The target is RNA 2',3'-cyclic phosphodiesterase from Pseudomonadaceae.

Target sequence: MRDDTLRLFFALPCPPESAAAICAWRDALALGGRALAAEHLHLTLVFLGQQPRARLDELRRLAAGIEAAPFVLHLDRLDAGRHGLLWLAPSAPPAALERLAAQLRERLQAAGVDCDGRPLHPHLSLLRHAAARPAEAHPDFAWPVEAFALYASLPTPRGVRYRELGRWPLRASLQPPRHAAPP

Starting minibinder: MEELRRALQEVLRLLNNLNEEAYFEAIRELKRLARGASPRIRRAVQELSEADPYNMDAFDFAFEDVEEALQ

Predicted starting complex, target first:
Amino acid sequence: MRDDTLRLFFALPCPPESAAAICAWRDALALGGRALAAEHLHLTLVFLGQQPRARLDELRRLAAGIEAAPFVLHLDRLDAGRHGLLWLAPSAPPAALERLAAQLRERLQAAGVDCDGRPLHPHLSLLRHAAARPAEAHPDFAWPVEAFALYASLPTPRGVRYRELGRWPLRASLQPPRHAAPP
Amino acid sequence: MEELRRALQEVLRLLNNLNEEAYFEAIRELKRLARGASPRIRRAVQELSEADPYNMDAFDFAFEDVEEALQ
């Protein structure tokens, strides 16, 4: 029986070159555990939870109206959580990243779409159940962010998979921003 | 084993409906059923019960681990 909802999120897909470099670096640490595949590396912008399938067209229209310039995200911290979960994070998140996530949340809220309102905590999950934790690591990955995407998280017999439902390029607004900081 | 699989699928189904009360009731039922299961299954179910359902990475990883433990 098919449900009429999908578990949705907006995210930055990791570019293939960055994903390959990150995976090579991670694997060289030899931490054990279960690694994410390169094609699943991402940074979640807004988790929407379960949404009616009928809302997809509205969500795609909202996403198409986002105006944000491309930026570079520097992933330079390795953090650890419960159960051997490891992730990369930026020590200095770019203001453009925060603005993109905030713009998405504001438009979703204005359209009456419930979503997590907590501040963005940017992270890119690497692996779980690490057998060891490095005492010190100094990653330094530059991620050119040129697009964001809408995904469904789908359980499959081979595990959870992320299905892309739309992708939108970042492009600068043709109108000057209100209250913009000086150049 | 079939009871556990059905309970696990109910957790996923309820997450699809964004009903937090029913979701946590399903989590409690899954944990109840797991008490009689192997230590591997009990640990995986405990990890799922601790995952924030709005942290999609944590939930998805834990859900996948329970599925594998039940195979």
């Amino acid at each position: 029986m098919r449900d009429d909802t999908l578990r949705l999120f907006f995210a930055l897909p990791c570019p293939p070159e960055s994903a390959a470099a990150i995976c090579a670096w991670r694997d060289a640490l030899a931490l054990g555990g279960r690694a994410l595949a390169a094609e699943h590396l991402h940074l979640t912008l807004v988790f929407l939870g379960q949404q009616p399938r009928a809302r997809l067209d509205e969500l795609r229209r909202l996403a198409a109206g986002i105006e944000a310039a491309p930026f570079v995200l520097h992933l330079d911290r390795l953090d650890a959580g419960r159960h051997g979960l490891l992730w990369l994070a930026p020590s200095a998140p770019p203001a453009a990243l925060e603005r993109l996530a905030a713009q998405l949340r504001e438009r979703l809220q204005a359209a009456g779409v419930d979503c997590d309102g907590r501040p963005l905590h940017p992270h890119l999950s690497l692996l779980r159940h690490a057998a060891a934790r490095p005492a010190e690591a100094h990653p330094d990955f530059a991620w050119p962010v040129e697009a964001f995407a809408l995904y469904a998280s789908l359980p499959t017999p081979r595990g959870v998979r992320y299905r892309e439902l739309g992708r939108w390029p970042l492009r600068a607004s043709l109108q000057p921003p209100r209250h913009a900081a000086p150049p | 084993m079939e009871e556990l699989r059905r309970a696990l699928q109910e957790v996923l189904r309820l997450l699809n409906n964004l009903n937090e009360e029913a979701y946590f009731e399903a989590i409690r039922e899954l944990k109840r059923l797991a008490r009689g299961a192997s230590p591997r299954i009990r640990r995986a179910v405990q990890e799922l019960s601790e995952a924030d359902p709005y942290n999609m990475d944590a939930f998805d990883f834990a859900f996948e681990d329970v599925e594998e433990a039940l195979q």

All structures and changes in binding here are computed predictions, not measurements.

## Step 1: L15N and E50G

Binder L15, in helix 1, grazes target R7, while E50, in helix 3, forms a salt bridge with target R82 and a hydrogen bond with H83. Checked in silico, L15N with E50G looks like a large downgrade, so the starting design remains the baseline, the best design so far.

The variant cannot be placed reliably on the target. Glycine removes the carboxylate and tends to loosen helices, which may explain the loss, though either edit could contribute.

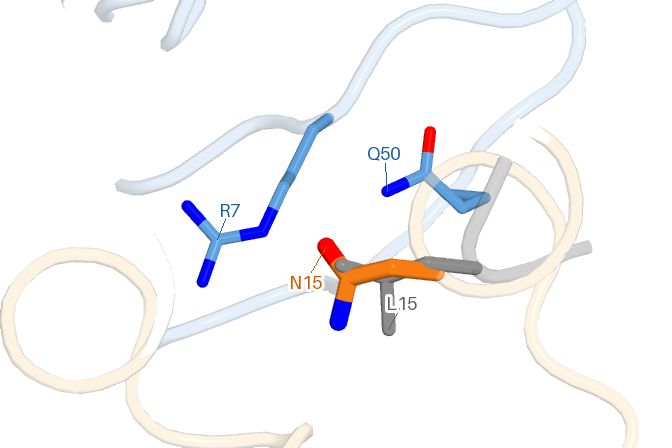
L15N overlaid on the baseline pose, with the old side chain gray, the new one orange and target R7 and Q50 blue. Dashes in these pictures mark polar contacts in a single prediction; only those that persist from model to model count as bonds in the text.

## Step 2: N16L and E68P

Binder N16, in helix 1, hydrogen-bonds to target Q50, and E68, in helix 4, pairs with target R34. With N16L and E68P, predicted binding falls below the baseline.

No dependable binding geometry emerges. Leucine cannot make the side-chain hydrogen bond, and proline lacks the charge and disrupts helices, so both are plausible causes.

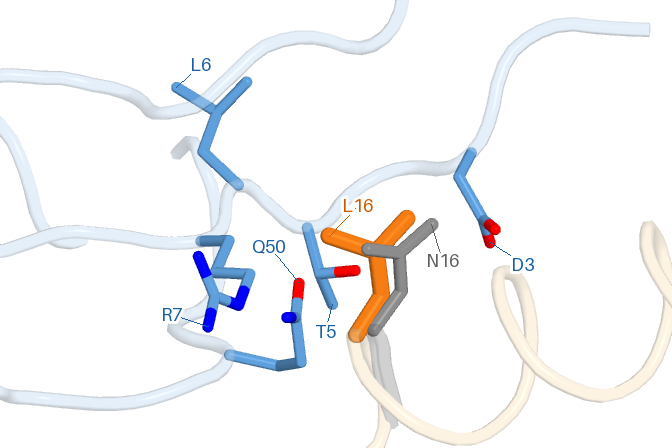
N16L overlaid on the baseline pose, near target T5, L6, R7 and Q50.

## Step 3: P53Y and N55T

In the binder loop before helix 4, P53 brushes target F47 and N55 has no lasting partner. The P53Y and N55T variant is predicted to bind about as well as the baseline, and is not kept.

Y53 now rests against target R118, and T55 against target H123. These new contacts may merely offset a cost, such as losing proline's rigidity.

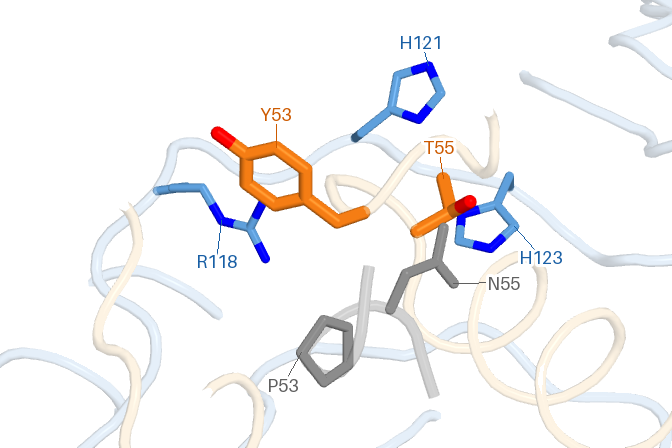
N55T and P53Y with target R118, H121 and H123.

## Step 4: D57Y and F61L

On binder helix 4, D57 hydrogen-bonds to target H42 and S125, and F61 lies against target L36, L85 and R128. The variant carrying D57Y and F61L is computed to bind far less strongly than the baseline.

Its placement is uncertain. Tyrosine is probably too bulky for the aspartate's polar site, and leucine may cover less surface than the phenyl ring.

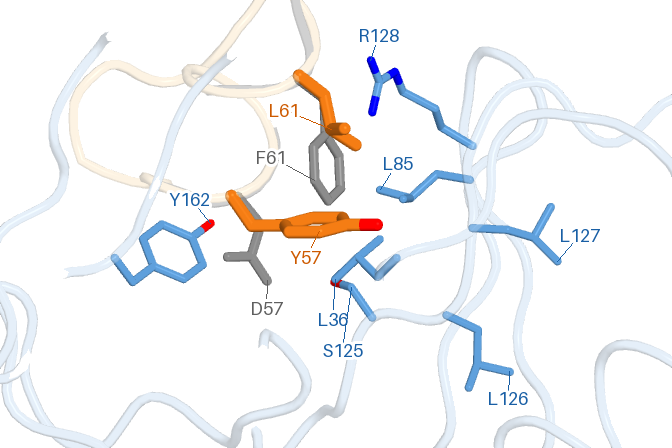
D57Y and F61L overlaid on the baseline pose, near target L36, L85, S125, R128 and Y162.

## Step 5: N16K and D65N

Binder N16 contacts target Q50, while D65, in helix 4, makes a salt bridge to target R128 and a hydrogen bond to H129. Together, N16K and D65N appear to impair predicted binding severely.

The new contacts are unresolved. Both edits make the binder more positive near target arginines, a likely penalty: asparagine can still hydrogen-bond, but it cannot form an ion pair.

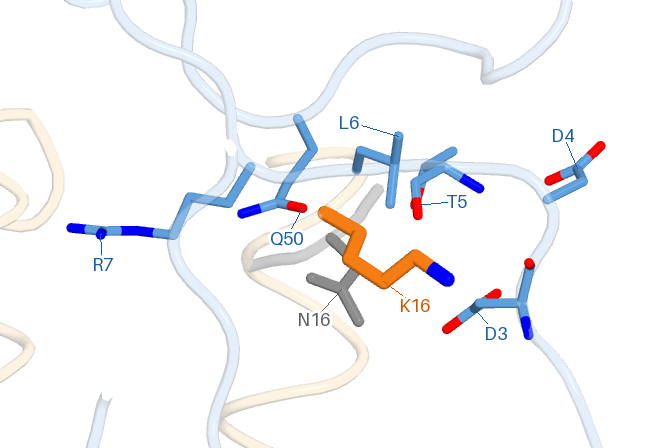
N16K overlaid on the baseline pose, near target D3, D4, R7 and Q50.

## Step 6: F61Y and Q71Y

Binder F61 sits against target L36, L85 and R128, whereas the terminal Q71 has no regular contact. In silico, F61Y with Q71Y looks like a downgrade.

The complex is too uncertain to interpret. Tyrosine's added hydroxyl may be poorly accommodated beside the target leucines, although Q71Y cannot be excluded.

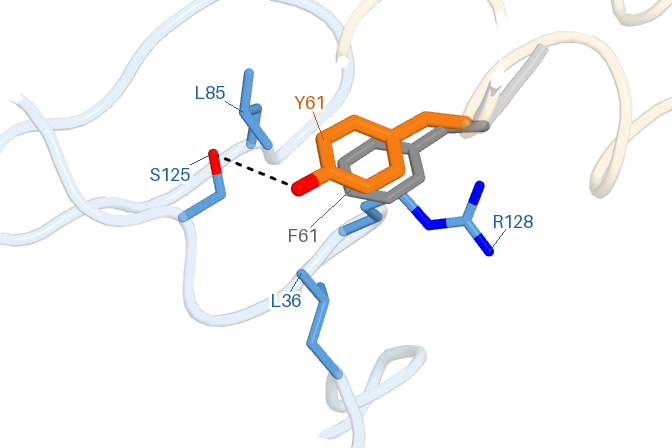
F61Y with target L36, L85, S125 and R128.

## Step 7: Y54L and D60F

Binder loop residue Y54 lightly touches target F47 and R118. D60, in helix 4, pairs with target R7, hydrogen-bonds to S153 and leans on V160. Y54L and D60F leave predicted binding roughly flat, and the baseline stands.

The binder shifts, setting L54 against target R118 and F60 against target R7 and F47. Binder N17 and D57 gain hydrogen bonds to target D114 and H123, respectively. Meanwhile binder D52 loses its salt bridge to target R118, and N16 and M56 lose their packing against target Q50 and F9. The gains and losses seem to cancel.

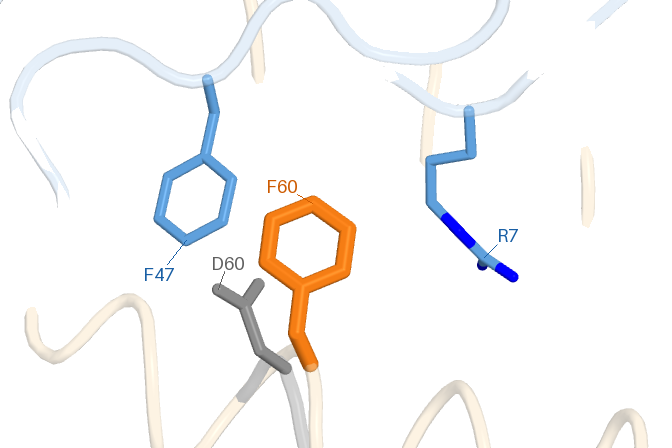
D60F with target R7 and F47, the old binder overlaid on the new pose.

## Step 8: L18S and D65W

Binder loop residue L18 skims target G49, and D65 engages target R128 and H129. With L18S and D65W, the variant is expected to bind far more weakly than the baseline.

No reliable arrangement is found. As in step 5, losing the charge beside target R128 is a likely cause, perhaps compounded by tryptophan's bulk or by L18S.

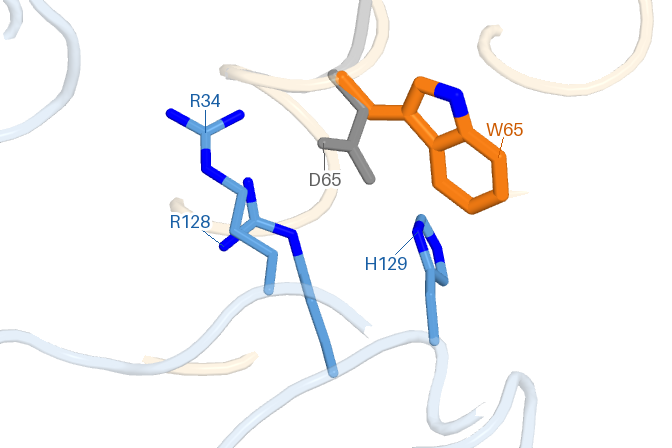
D65W overlaid on the baseline pose, near target R34, R128 and H129.

## Step 9: N55A and F61Q

Binder N55 has no settled contact, while F61 covers target L36, L85 and R128. N55A with F61Q appears to weaken modelled binding greatly.

The variant's position is unresolved. Flexible, polar glutamine is probably a poor replacement for a ring on this largely hydrophobic patch, though its effect is not isolated.

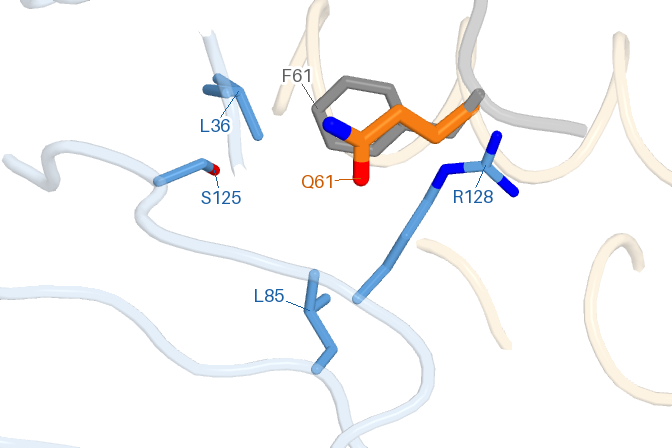
F61Q with target L36, L85, S125 and R128.

## Step 10: R13N and Y54F

Binder R13, in helix 1, has no consistent target partner, and Y54 only grazes target F47 and R118. By computation, R13N with Y54F looks like a downgrade.

No trustworthy pose results, and the sparse original contacts do not explain the loss.

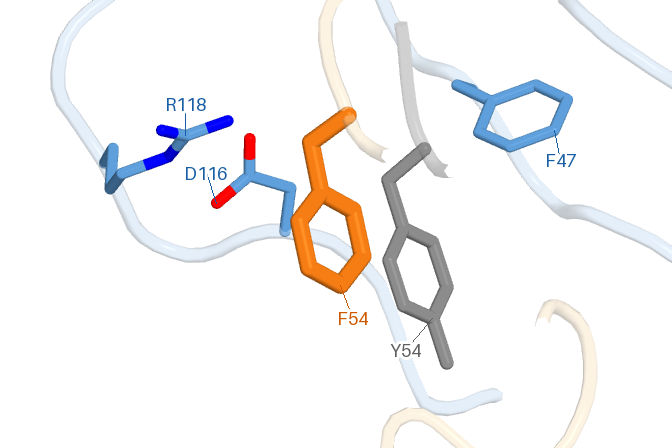
Y54F with target F47, D116 and R118.

## Step 11: M56L and D57G

Early in binder helix 4, M56 nestles among target F9, F47 and Y162, and D57 bonds to target H42 and S125. M56L and D57G bring predicted binding down from the baseline.

The new geometry is uncertain. Branched leucine may fit the aromatic cluster less well than pliable methionine, and glycine gives up the aspartate's hydrogen bonds.

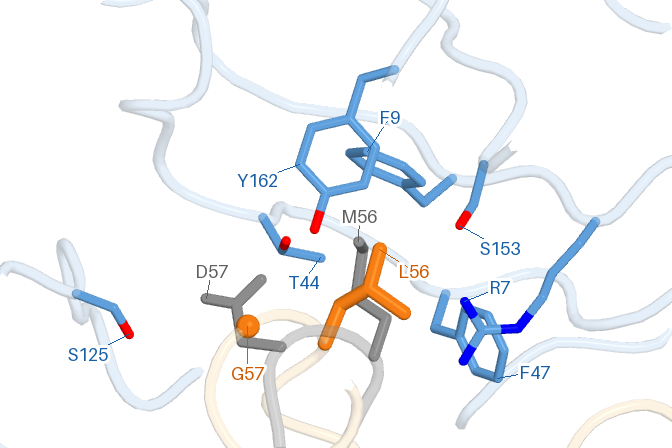
M56L and D57G near target F9, T44, F47, S125 and Y162.

## Step 12: L14Q and N55D

Neither binder L14, in helix 1, nor N55 keeps contact with the target. The L14Q and N55D variant is predicted to bind better, and becomes the baseline.

D55 hydrogen-bonds to target H123, Q14 remains without a partner, and binder D60 no longer rests on target V160. A carboxylate may suit the histidine better than the threonine of step 3, which only packs against it, but L14Q could also contribute.

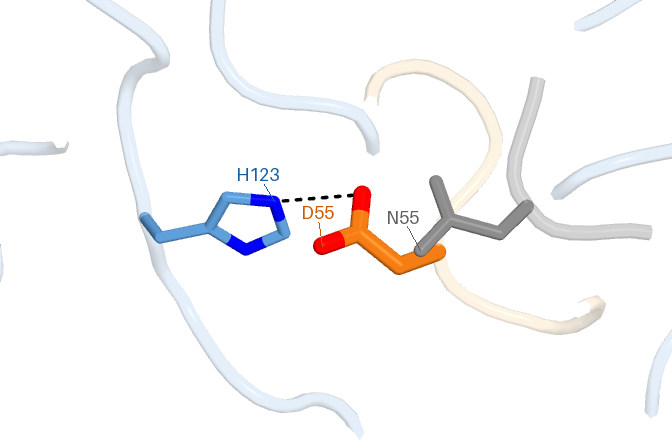
N55D with target H123.

## Step 13: F61I and E64D

In this baseline, binder F61 touches target L36, L85, S125 and R128. One turn along, E64 pairs with target R128 and hydrogen-bonds to the backbone of V160. The F61I and E64D variant is computed to bind much less strongly than the baseline.

It cannot be positioned with confidence. Isoleucine lacks the ring's flat face, and the shorter aspartate may not reach the glutamate's partners.

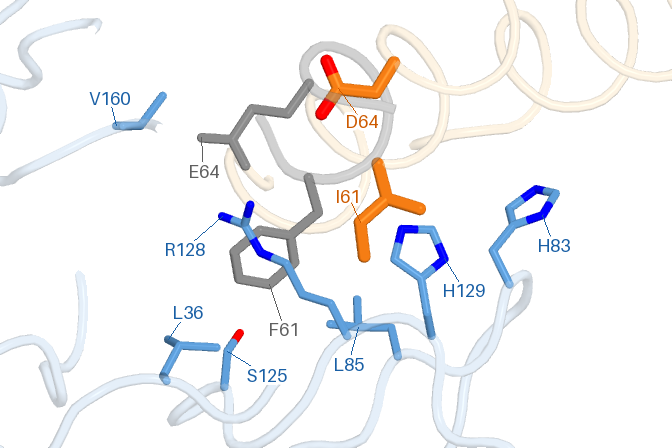
F61I and E64D near target L36, L85, S125, R128 and V160.

## Step 14: M56I and F61D

Binder M56 lies against target R7, F9, F47 and Y162, and F61 against target L36, L85, S125 and R128. M56I with F61D appears to impair predicted binding.

I56 loses target Y162. D61 retains only target R128, now with a salt bridge, and binder E50 gains packing against target R82. The new ion pair seems insufficient to repay the lost hydrophobic contact.

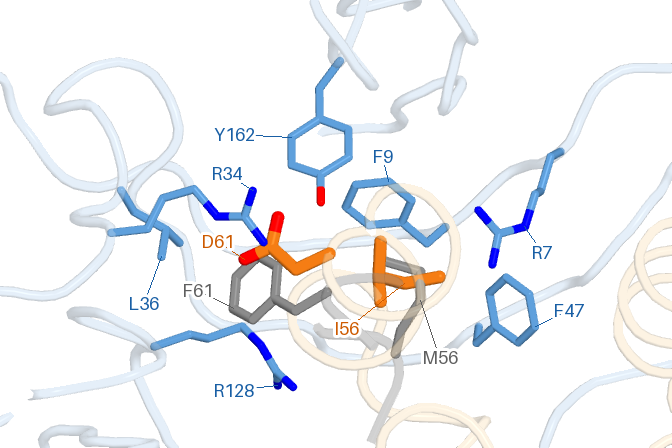
M56I and F61D near target F9, L36, F47, R128 and Y162.

## Step 15: E20K and P53Y

Binder E20, in helix 2, and P53 have no persistent target contacts in this baseline. Checked in silico, E20K with P53Y looks like a large upgrade, and both edits are carried forward.

Neither new residue finds a steady partner. Binder E50 gains packing against target R82 and M56 loses it against target R7, which hardly explains the gain. Step 3, where P53Y brings no net benefit, points toward E20K, but the background differs and neither edit is tested alone.

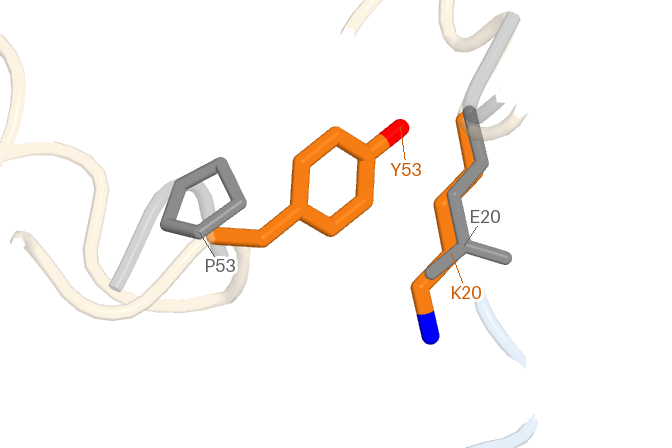
E20K and P53Y, with no target residue near enough to draw.

## Step 16: E47D and D65A

Binder E47, in helix 3, rests on target H83, and D65 still engages target R128 and H129. E47D and D65A send predicted binding far below the baseline.

D47 keeps the packing and adds a hydrogen bond to target H83, while binder E50 loses its own bond to that histidine. A65 only brushes target H129. The missing salt bridge is the likeliest cause, consistent with steps 5 and 8.

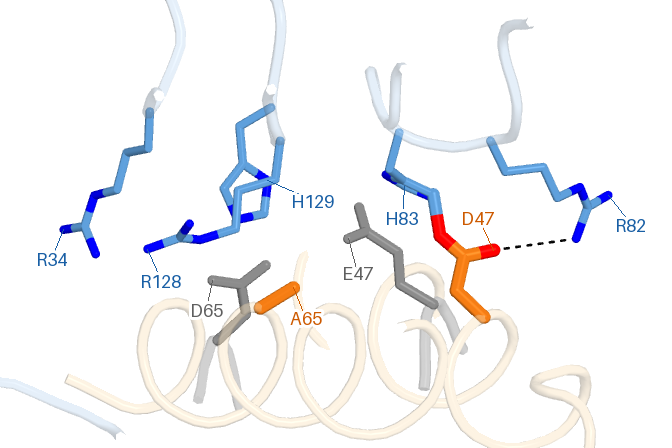
E47D and D65A with target R34, R82, H83, R128 and H129.

## Step 17: L15Y and E21K

Binder L15 now lies against target F47, while E21, in helix 2, has no stable contact. The L15Y and E21K variant is predicted to bind better, and both edits are kept.

Y15 still meets target F47, and K21 has no partner. Pairing two aromatic rings may help, as may the charge reversal, but the contacts cannot separate these possibilities.

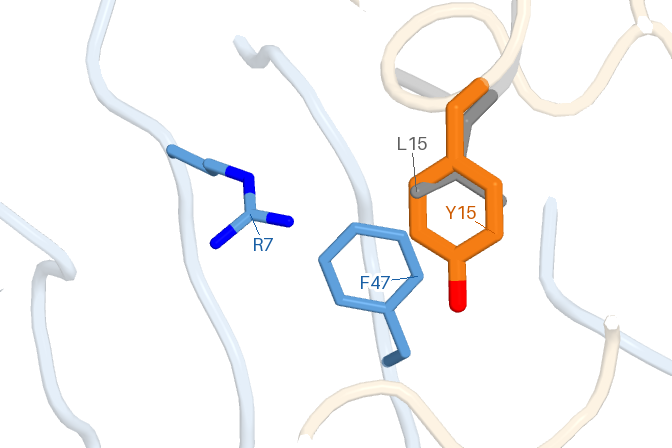
L15Y with target R7 and F47.

## The resulting design

The step 17 variant is the best overall, carrying L14Q, L15Y, E20K, E21K, P53Y and N55D. Its interface is modelled confidently, and it is predicted to bind far better than the starting design.

Final minibinder: MEELRRALQEVLRQYNNLNKKAYFEAIRELKRLARGASPRIRRAVQELSEADYYDMDAFDFAFEDVEEALQ

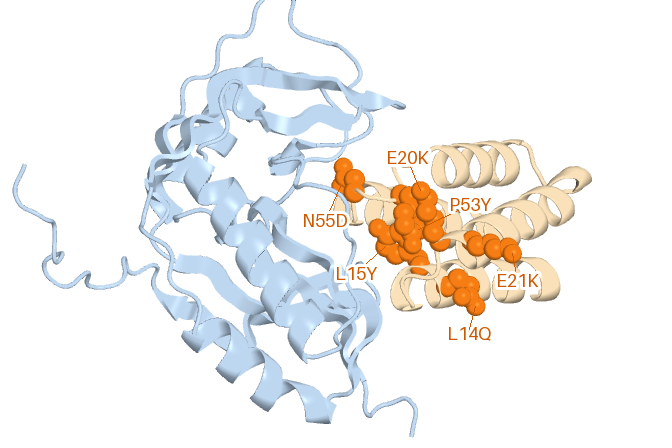
The final complex, with the target pale blue, the binder pale orange and side chains that differ from the start as orange spheres.

## What this target wants

The predictions favor a binder whose helix 4 presents acids to the target's arginines and histidines. In the final model, binder D57 bonds to target H42 and S125, D60 pairs with target R7, and binder E64, D65 and E68 engage target R34 and R128 between them. Every variant lacking D65 fares far worse, whereas D60 can be traded for aromatic packing in a shifted pose.

Among these acids, the models favor two hydrophobic anchors: flexible methionine at binder position 56 against target F9 and F47, and phenylalanine at 61 against target L36 and L85. Around them, binder D55 bonds to target H123, N16 to target R7 and Q50, and E47 and E50 engage target H83, while binder Y15 and L18 cover target F47. Lysines at binder positions 20 and 21 accompany predicted gains without steady contacts of their own.

Because all edits come in pairs, single-position rules remain inferences. The predictions nevertheless argue against removing the acids at binder positions 57 and 65, replacing F61, branching the side chain at 56, or putting glycine or proline into the contacting helices.